A nanobody against a Chloroflexota carboxypeptidase regulatory-like domain-containing protein

Target sequence, possibly a single domain of the protein: MYSIQENGGCRGMHEIFVSVVDAAGNPIDGVAVQDTFQAVPPLISGSKGPGKLEFDLWKNGFSLHVVNKADGSPATSETTAKLSSVDTDIPDEWLAQGGYCADVADCATRKSINQLCLGHYSYEVVFQRTY

Starting nanobody: QVQLQESGGGLVQAGGSLRLSCAASAAVSDFNIYGWYRQAPGKERAAAAAAIGNGYQNAADSVKGRFTISRDNAKNTVYLQMNSLKPEDTAVYYCAADLYGSTGELYWGQGTQVTVSS

The two are predicted to dock like this:
Amino acid sequence: MYSIQENGGCRGMHEIFVSVVDAAGNPIDGVAVQDTFQAVPPLISGSKGPGKLEFDLWKNGFSLHVVNKADGSPATSETTAKLSSVDTDIPDEWLAQGGYCADVADCATRKSINQLCLGHYSYEVVFQRTY
Amino acid sequence: QVQLQESGGGLVQAGGSLRLSCAASAAVSDFNIYGWYRQAPGKERAAAAAAIGNGYQNAADSVKGRFTISRDNAKNTVYLQMNSLKPEDTAVYYCAADLYGSTGELYWGQGTQVTVSS
């Protein structure tokens, strides 16, 4: 998860920035990535620069996985944790590490009284081909 | 823990319509993602239509324009309106949801059979 500073503050970005790379770290274009519920269409690596794609987070959260290789054939990958722009979806450990609150106990308190940043959380995900 | 119960399945002739209902034990306004998933004989379960709590919805290409998902917060129910049904739509239909504040665990109904005869 991006820190509050990396994300541009409490009214910053609300995106999942995805990179698809080979074992050497070189970008791979044409790979399809989708949320596990298929609530949005698959997005294709390369659409936002070499190996890159972006999911918008509009008051929601996604778990992501690879669904197709660059040649269009089916693929599998590990599935990400739920990546959400809704503060109640975000583990207190992630919020504290990102500087949104002082510690886990402060995060839990701020959630209960609506004292966290609203709807503006971003993530970076890397899918790396290991073969 | 959330319980989901489907109803409204049955036998229908090709070209007909059905409305499936999914009654929820939790407020449907708390759904982050919800949808209808189907499994035809010998096939893997796949999404038919899904929606995000922000109002965006998506349908599989094979049902686009024929299937519409909706919800009724007052009745705590999610609907699937299925029009212009084809024999290929024959499947067990499952309601599923993910709630805001959950760790990403998806809740499933037990399924309702839809059979479309030619």

Residues are numbered sequentially along each chain, not by an antibody scheme. All structures and binding outcomes here were computed, and none was measured.

The site lay mostly on target loops: Phe37 to Pro41, Trp58 to Phe62, and a patch around Lys82 and Val86, with helical Asp89 nearby. At the start, binder Ile33, Tyr37, Asp98 and Leu106 surrounded target Phe37. CDR2 lay along target Ala39 to Pro41 and reached the Trp58 loop, while CDR3 supplied a salt bridge from Asp98 to target Lys82. Each mutant was built from, and compared with, the best design so far, called the incumbent.

1. S102K made no appreciable difference to predicted binding, and the incumbent stayed. In CDR3, Ser102 had only grazed target Lys82 and Asp89. Lys102 hydrogen-bonded to target Lys82, but through its backbone, so the new positive charge had no evident partner.

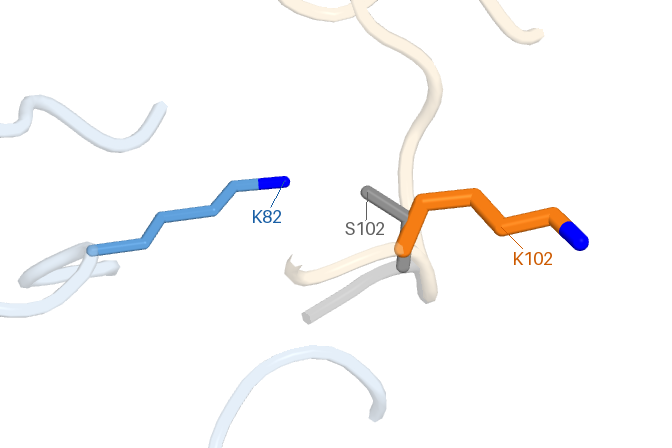
S102K near target Lys82, with the old side chain gray, the new one orange and target residues blue. Throughout, dashed lines are the polar contacts of just the one model drawn; the discussion ignores those that don't recur across predictions.

2. N32F was predicted to bind far more weakly and was discarded. Asn32 in CDR1 had hydrogen-bonded to the backbone of target Gly61, and with phenylalanine the complex could not be modelled reliably. A phenyl ring cannot replace that bond and was probably too bulky for the spot.

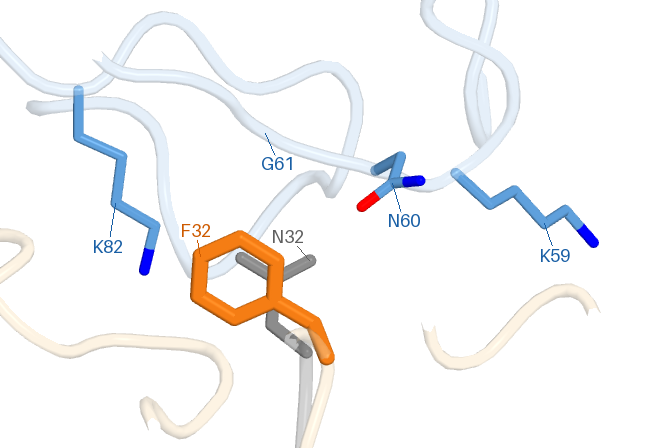
N32F with target Lys59, Asn60, Gly61 and Lys82.

3. G104E came out behind in the prediction and was dropped. Gly104 in CDR3 had brushed target Lys82, but glutamate found no lasting contact, despite their opposite charges. Binder Ile33 and Ile52 also lost their packing on target Ala39, suggesting a small shift in how the nanobody sat.

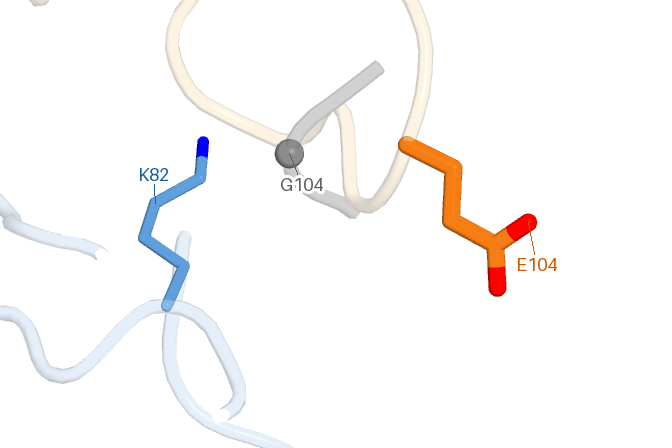
G104E with target Lys82.

4. With T103E, predicted binding was essentially unchanged, so the edit was not kept. Threonine and glutamate alike made only glancing contact with target Lys82. An acid at this CDR3 position gained no salt bridge.

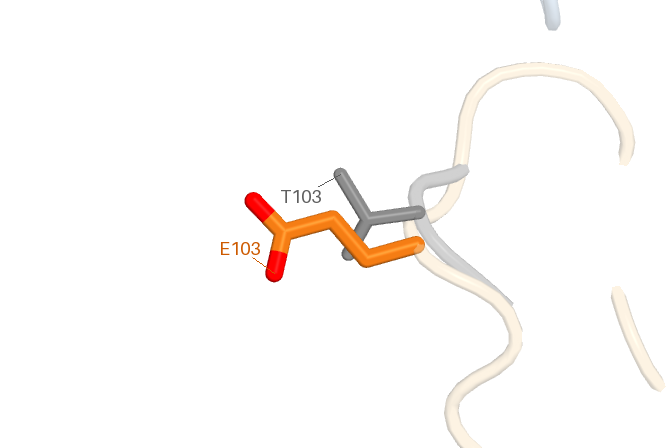
T103E, with no target residue close enough to draw.

5. L106T was predicted to bind more tightly and became the incumbent. This CDR3 position packed against target Phe37 both before and after, while binder Ile33 lost contact with target Ala39. The smaller, more polar threonine may have fitted beside the ring more comfortably, but the contacts did not explain the gain.

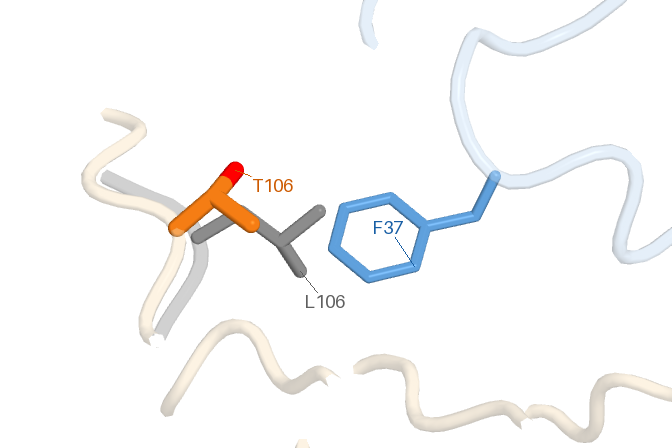
L106T beside target Phe37.

6. Y100R came out level in the prediction and was not adopted. Like Tyr100, arginine hydrogen-bonded to the backbone of target Lys59 and packed on Val86. Both side chains combine a long packing surface with a hydrogen-bond donor, which may explain the tolerance. Elsewhere, binder Asp98 gained packing on target Lys82, and binder Ile52 lost it on target Asn60.

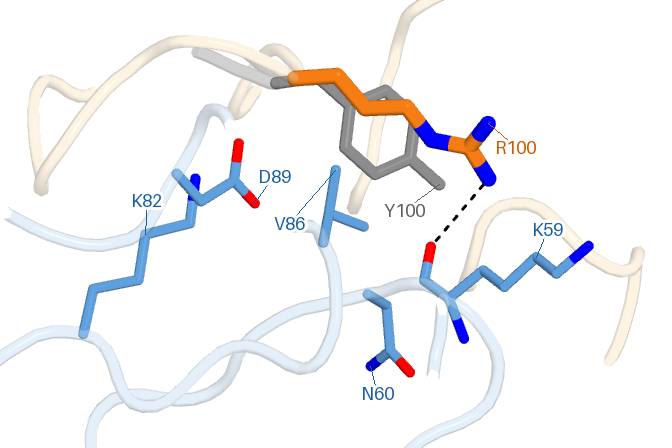
Y100R with target Lys59, Asn60, Lys82, Val86 and Asp89.

7. G104R was predicted to bind about as well as the incumbent, which remained. Glycine's light touch on target Lys82 gave way to an arginine with no stable partner. Since arginine was tolerated, lack of room seemed an unlikely reason for the earlier setback with glutamate.

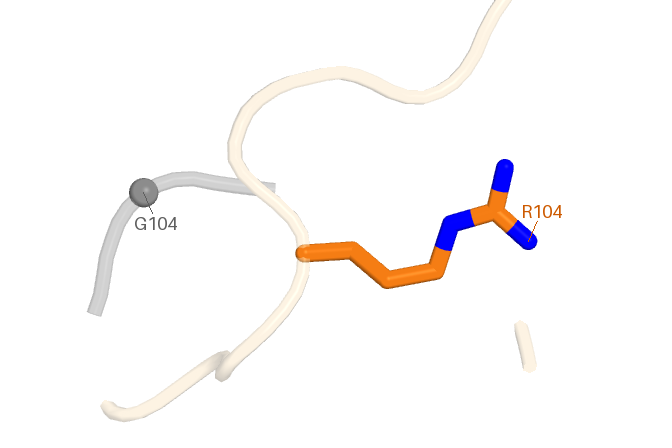
G104R, with the old binder laid onto the new pose and no target residue near enough to draw.

8. I33A+S102T came out ahead in the prediction, and both edits were carried forward. In CDR1, Ile33 had packed on target Phe37 and Phe62, whereas alanine touched only Phe37. Thr102 kept the backbone bond to target Lys82 that serine made in the incumbent. Binder Asn32 now also packed on target Gly61, so a smaller neighbor may have let it settle closer, although neither edit could be credited alone.

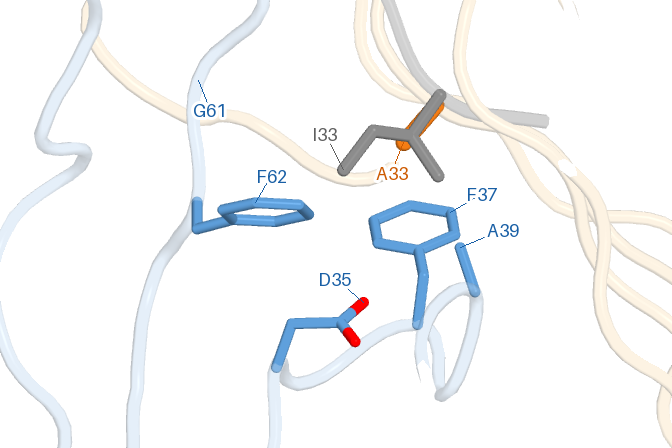
I33A with target Asp35, Phe37, Ala39, Gly61 and Phe62.

9. N32L+A33M was predicted to bind much worse and was rejected. Leu32 packed on target Asn60, Gly61 and Lys82 but gave up the hydrogen bond to Gly61. Met33 reached past target Phe37 to Ala39 and Phe62, and binder Asn54 lost its bond to the backbone of target Trp58. The added hydrophobic contact apparently did not offset lost hydrogen bonds or crowding, though the edits' shares could not be separated.

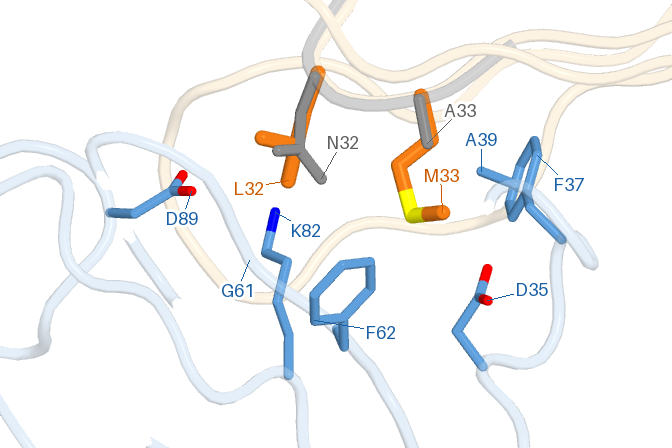
N32L+A33M with target Asp35, Phe37, Ala39, Gly61, Phe62, Lys82 and Asp89.

10. Y34F+G35F fell far behind in the prediction and was set aside. Both CDR1 residues had been at the fringe of target Phe37, and the mutant yielded no trustworthy binding mode. Putting a ring in place of glycine could have crowded the interface or disturbed the fold, but loss of the tyrosine hydroxyl might also have mattered.

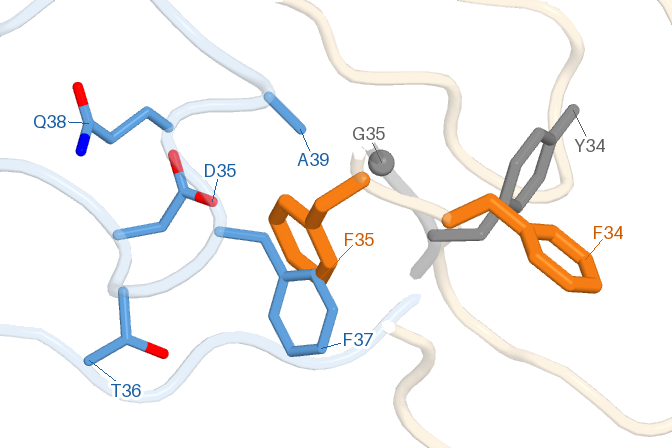
Y34F+G35F laid onto the earlier design's pose, with target Asp35 through Ala39.

11. For N54S+T106L the prediction was roughly a tie, and the incumbent stood. In CDR2, serine lost the bond that Asn54 had made to the backbone of target Trp58, while the restored Leu106 still packed on target Phe37. Binder Ala50 gained contact with target Phe37 and binder Ile52 with target Asp35 and Ala39, but binder Tyr56 left target Pro41. Because threonine had earlier been favored at 106, the two edits may have offset each other.

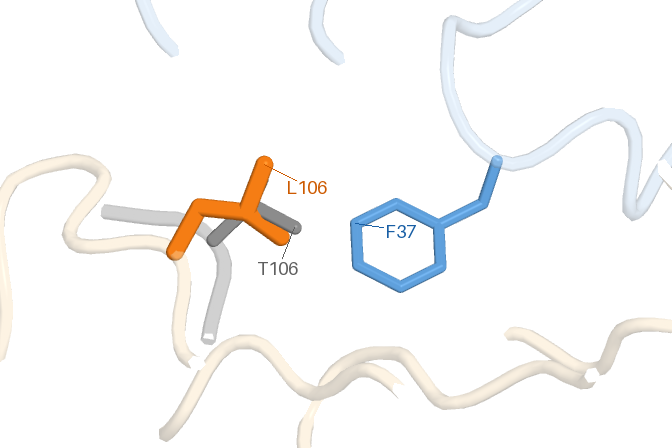
T106L beside target Phe37.

12. N54G was predicted to bind better and took over as the incumbent. Glycine gave up the bond to target Trp58 and only skimmed Trp58, Lys59 and Asn60. However, the backbone of binder Gly53 gained a hydrogen bond to target Asn60, and binder Ile52 regained target Ala39. Binder Asn32 shifted its packing from target Gly61 to Asn60, and binder Tyr56 lost target Pro41. Glycine's flexibility plausibly let CDR2 fit the target more closely.

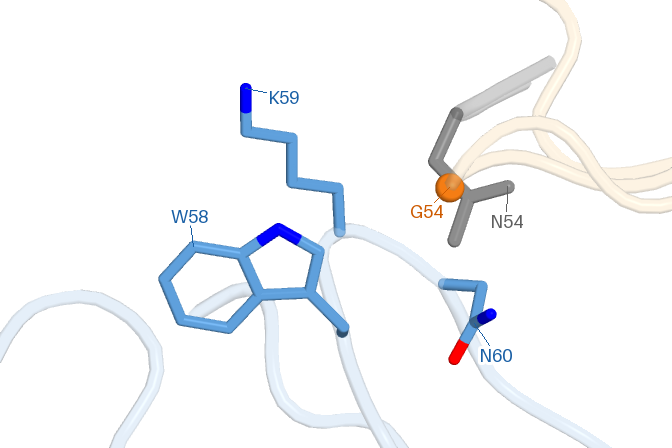
N54G with target Trp58, Lys59 and Asn60.

13. D98Y+Y100N was predicted to bind far more weakly and went no further. Asp98 had packed on target Phe37 and formed the salt bridge with Lys82, while Tyr100 had bonded to target Lys59 and packed on it and Val86. No dependable complex emerged for the mutant. Removing the charge, shortening the side chain at 100, or both could have been responsible.

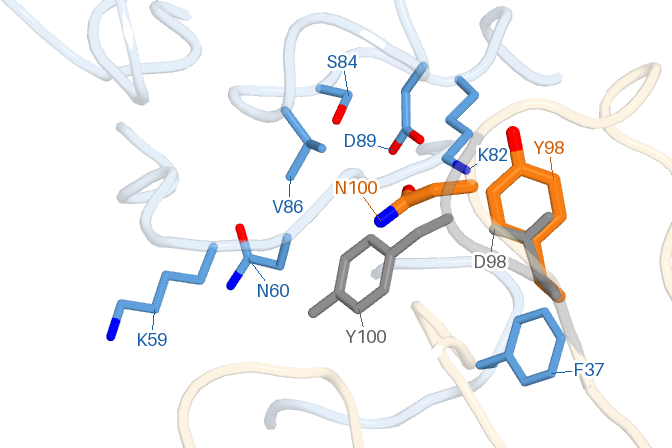
D98Y+Y100N laid onto the earlier design's pose, with target Phe37, Lys59, Asn60, Lys82, Val86 and Asp89.

14. A50P+Y56G came out behind in the prediction, leaving the incumbent in place. Pro50 packed on target Gln38, where alanine had met Ala39. Gly56 lost tyrosine's packing on target Val40 and its hydrogen bond to target Asp56. Binder Asn32, Ile52 and Gly53 all lost contact with target Asn60. Either a rigid proline or the missing ring could have unsettled CDR2.

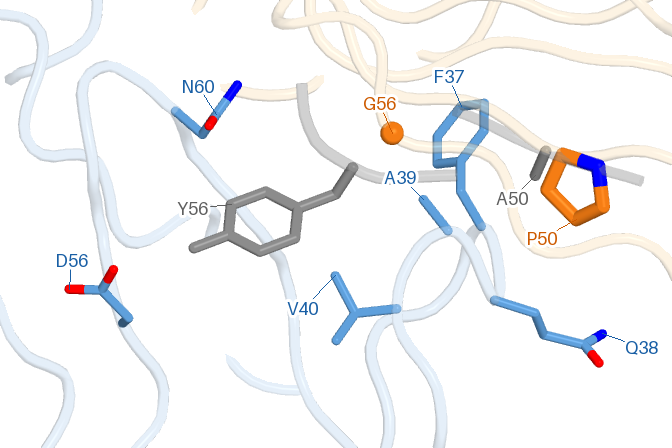
A50P+Y56G with target Phe37 through Val40, Asp56 and Asn60.

15. A33I+G53S was predicted to bind worse and was not retained. Ile33 added target Phe62 to its packing on Phe37, and Ser53 preserved the backbone bond to target Asn60. Farther away, binder Asn58 lost packing on target Val40, as did binder Tyr100 on target Lys59. Extra bulk at either edited position may have nudged the binder out of place.

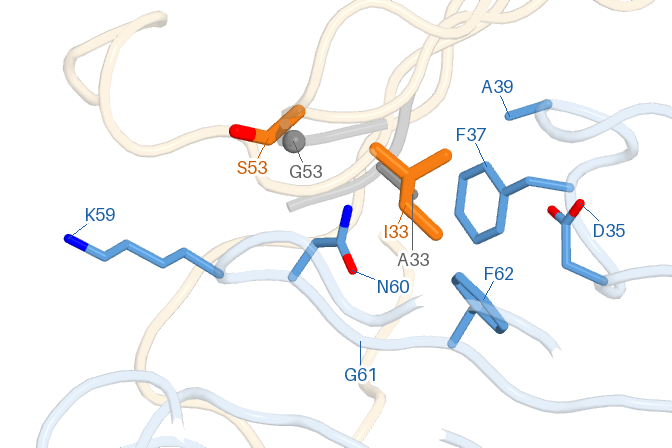
A33I+G53S with target Asp35, Phe37, Ala39 and Lys59 through Phe62.

16. A33V came out far behind in the prediction and was discarded. Valine reached target Phe62 as well as Phe37, but binder Ile52 lost target Ala39, binder Gly53 lost its bond to target Asn60, and binder Tyr100 lost packing on target Lys59. Only binder Tyr56 gained, touching target Pro41. This single edit showed a preference for alanine here, perhaps because a branched side chain displaced neighboring contacts. Size alone was not the explanation, since the mutant with the larger isoleucine had lost less.

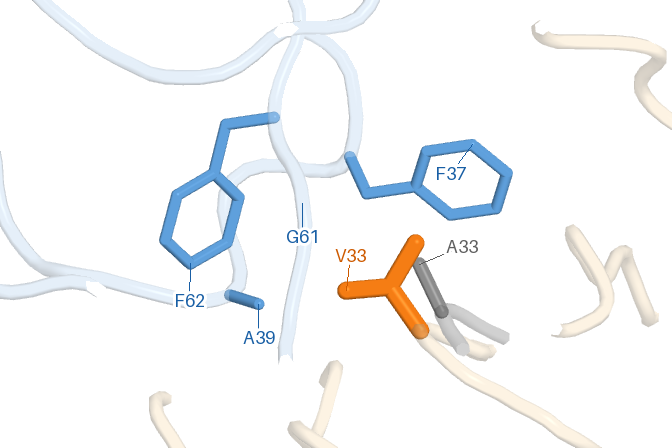
A33V with target Phe37, Ala39, Gly61 and Phe62.

The best design overall was mutant 12, carrying I33A+N54G+S102T+L106T. It was predicted to bind far more tightly than the starting nanobody, with a confidently modelled interface.

Final sequence: QVQLQESGGGLVQAGGSLRLSCAASAAVSDFNAYGWYRQAPGKERAAAAAAIGGGYQNAADSVKGRFTISRDNAKNTVYLQMNSLKPEDTAVYYCAADLYGTTGETYWGQGTQVTVSS

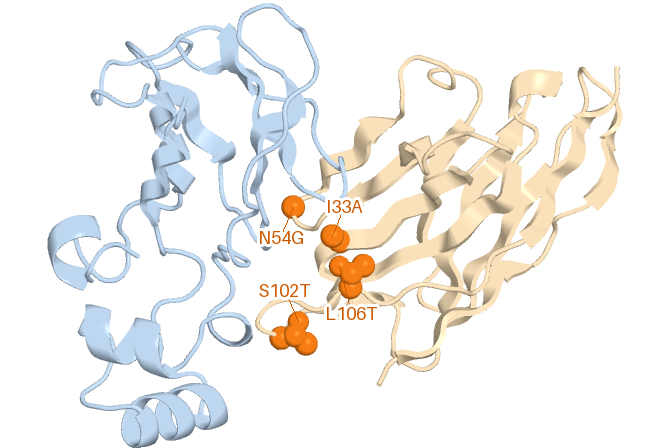
The final complex, with the target pale blue, the binder pale orange and side chains that differ from the start as orange spheres.

The predictions favored a binder that surrounded target Phe37 with Tyr37, Asp98 and compact residues, alanine at 33 and threonine at 106. They favored keeping polar Asn32 against the target's Gly61 backbone, an acid at 98 for target Lys82, and a long hydrogen-bond donor at 100, tyrosine or arginine, for target Lys59 and Val86. In CDR2, glycine was preferred at 54, with binder Ala50, Ile52, Tyr56 and Asn58 covering target Ala39 to Pro41 and binder Gly53 bonding to target Asn60. Support for positions 50, 53, 56 and 98 came from paired edits, and for 37, 52 and 58 from contacts alone.

The predictions argued against hydrophobic replacements at binder position 32, side chains larger than alanine at 33 and, less certainly, a ring at 35. New charges at 102 to 104 brought no predicted benefit, and glutamate at 104 carried a cost. Overall, close fit and well-placed hydrogen bonds were favored over added bulk.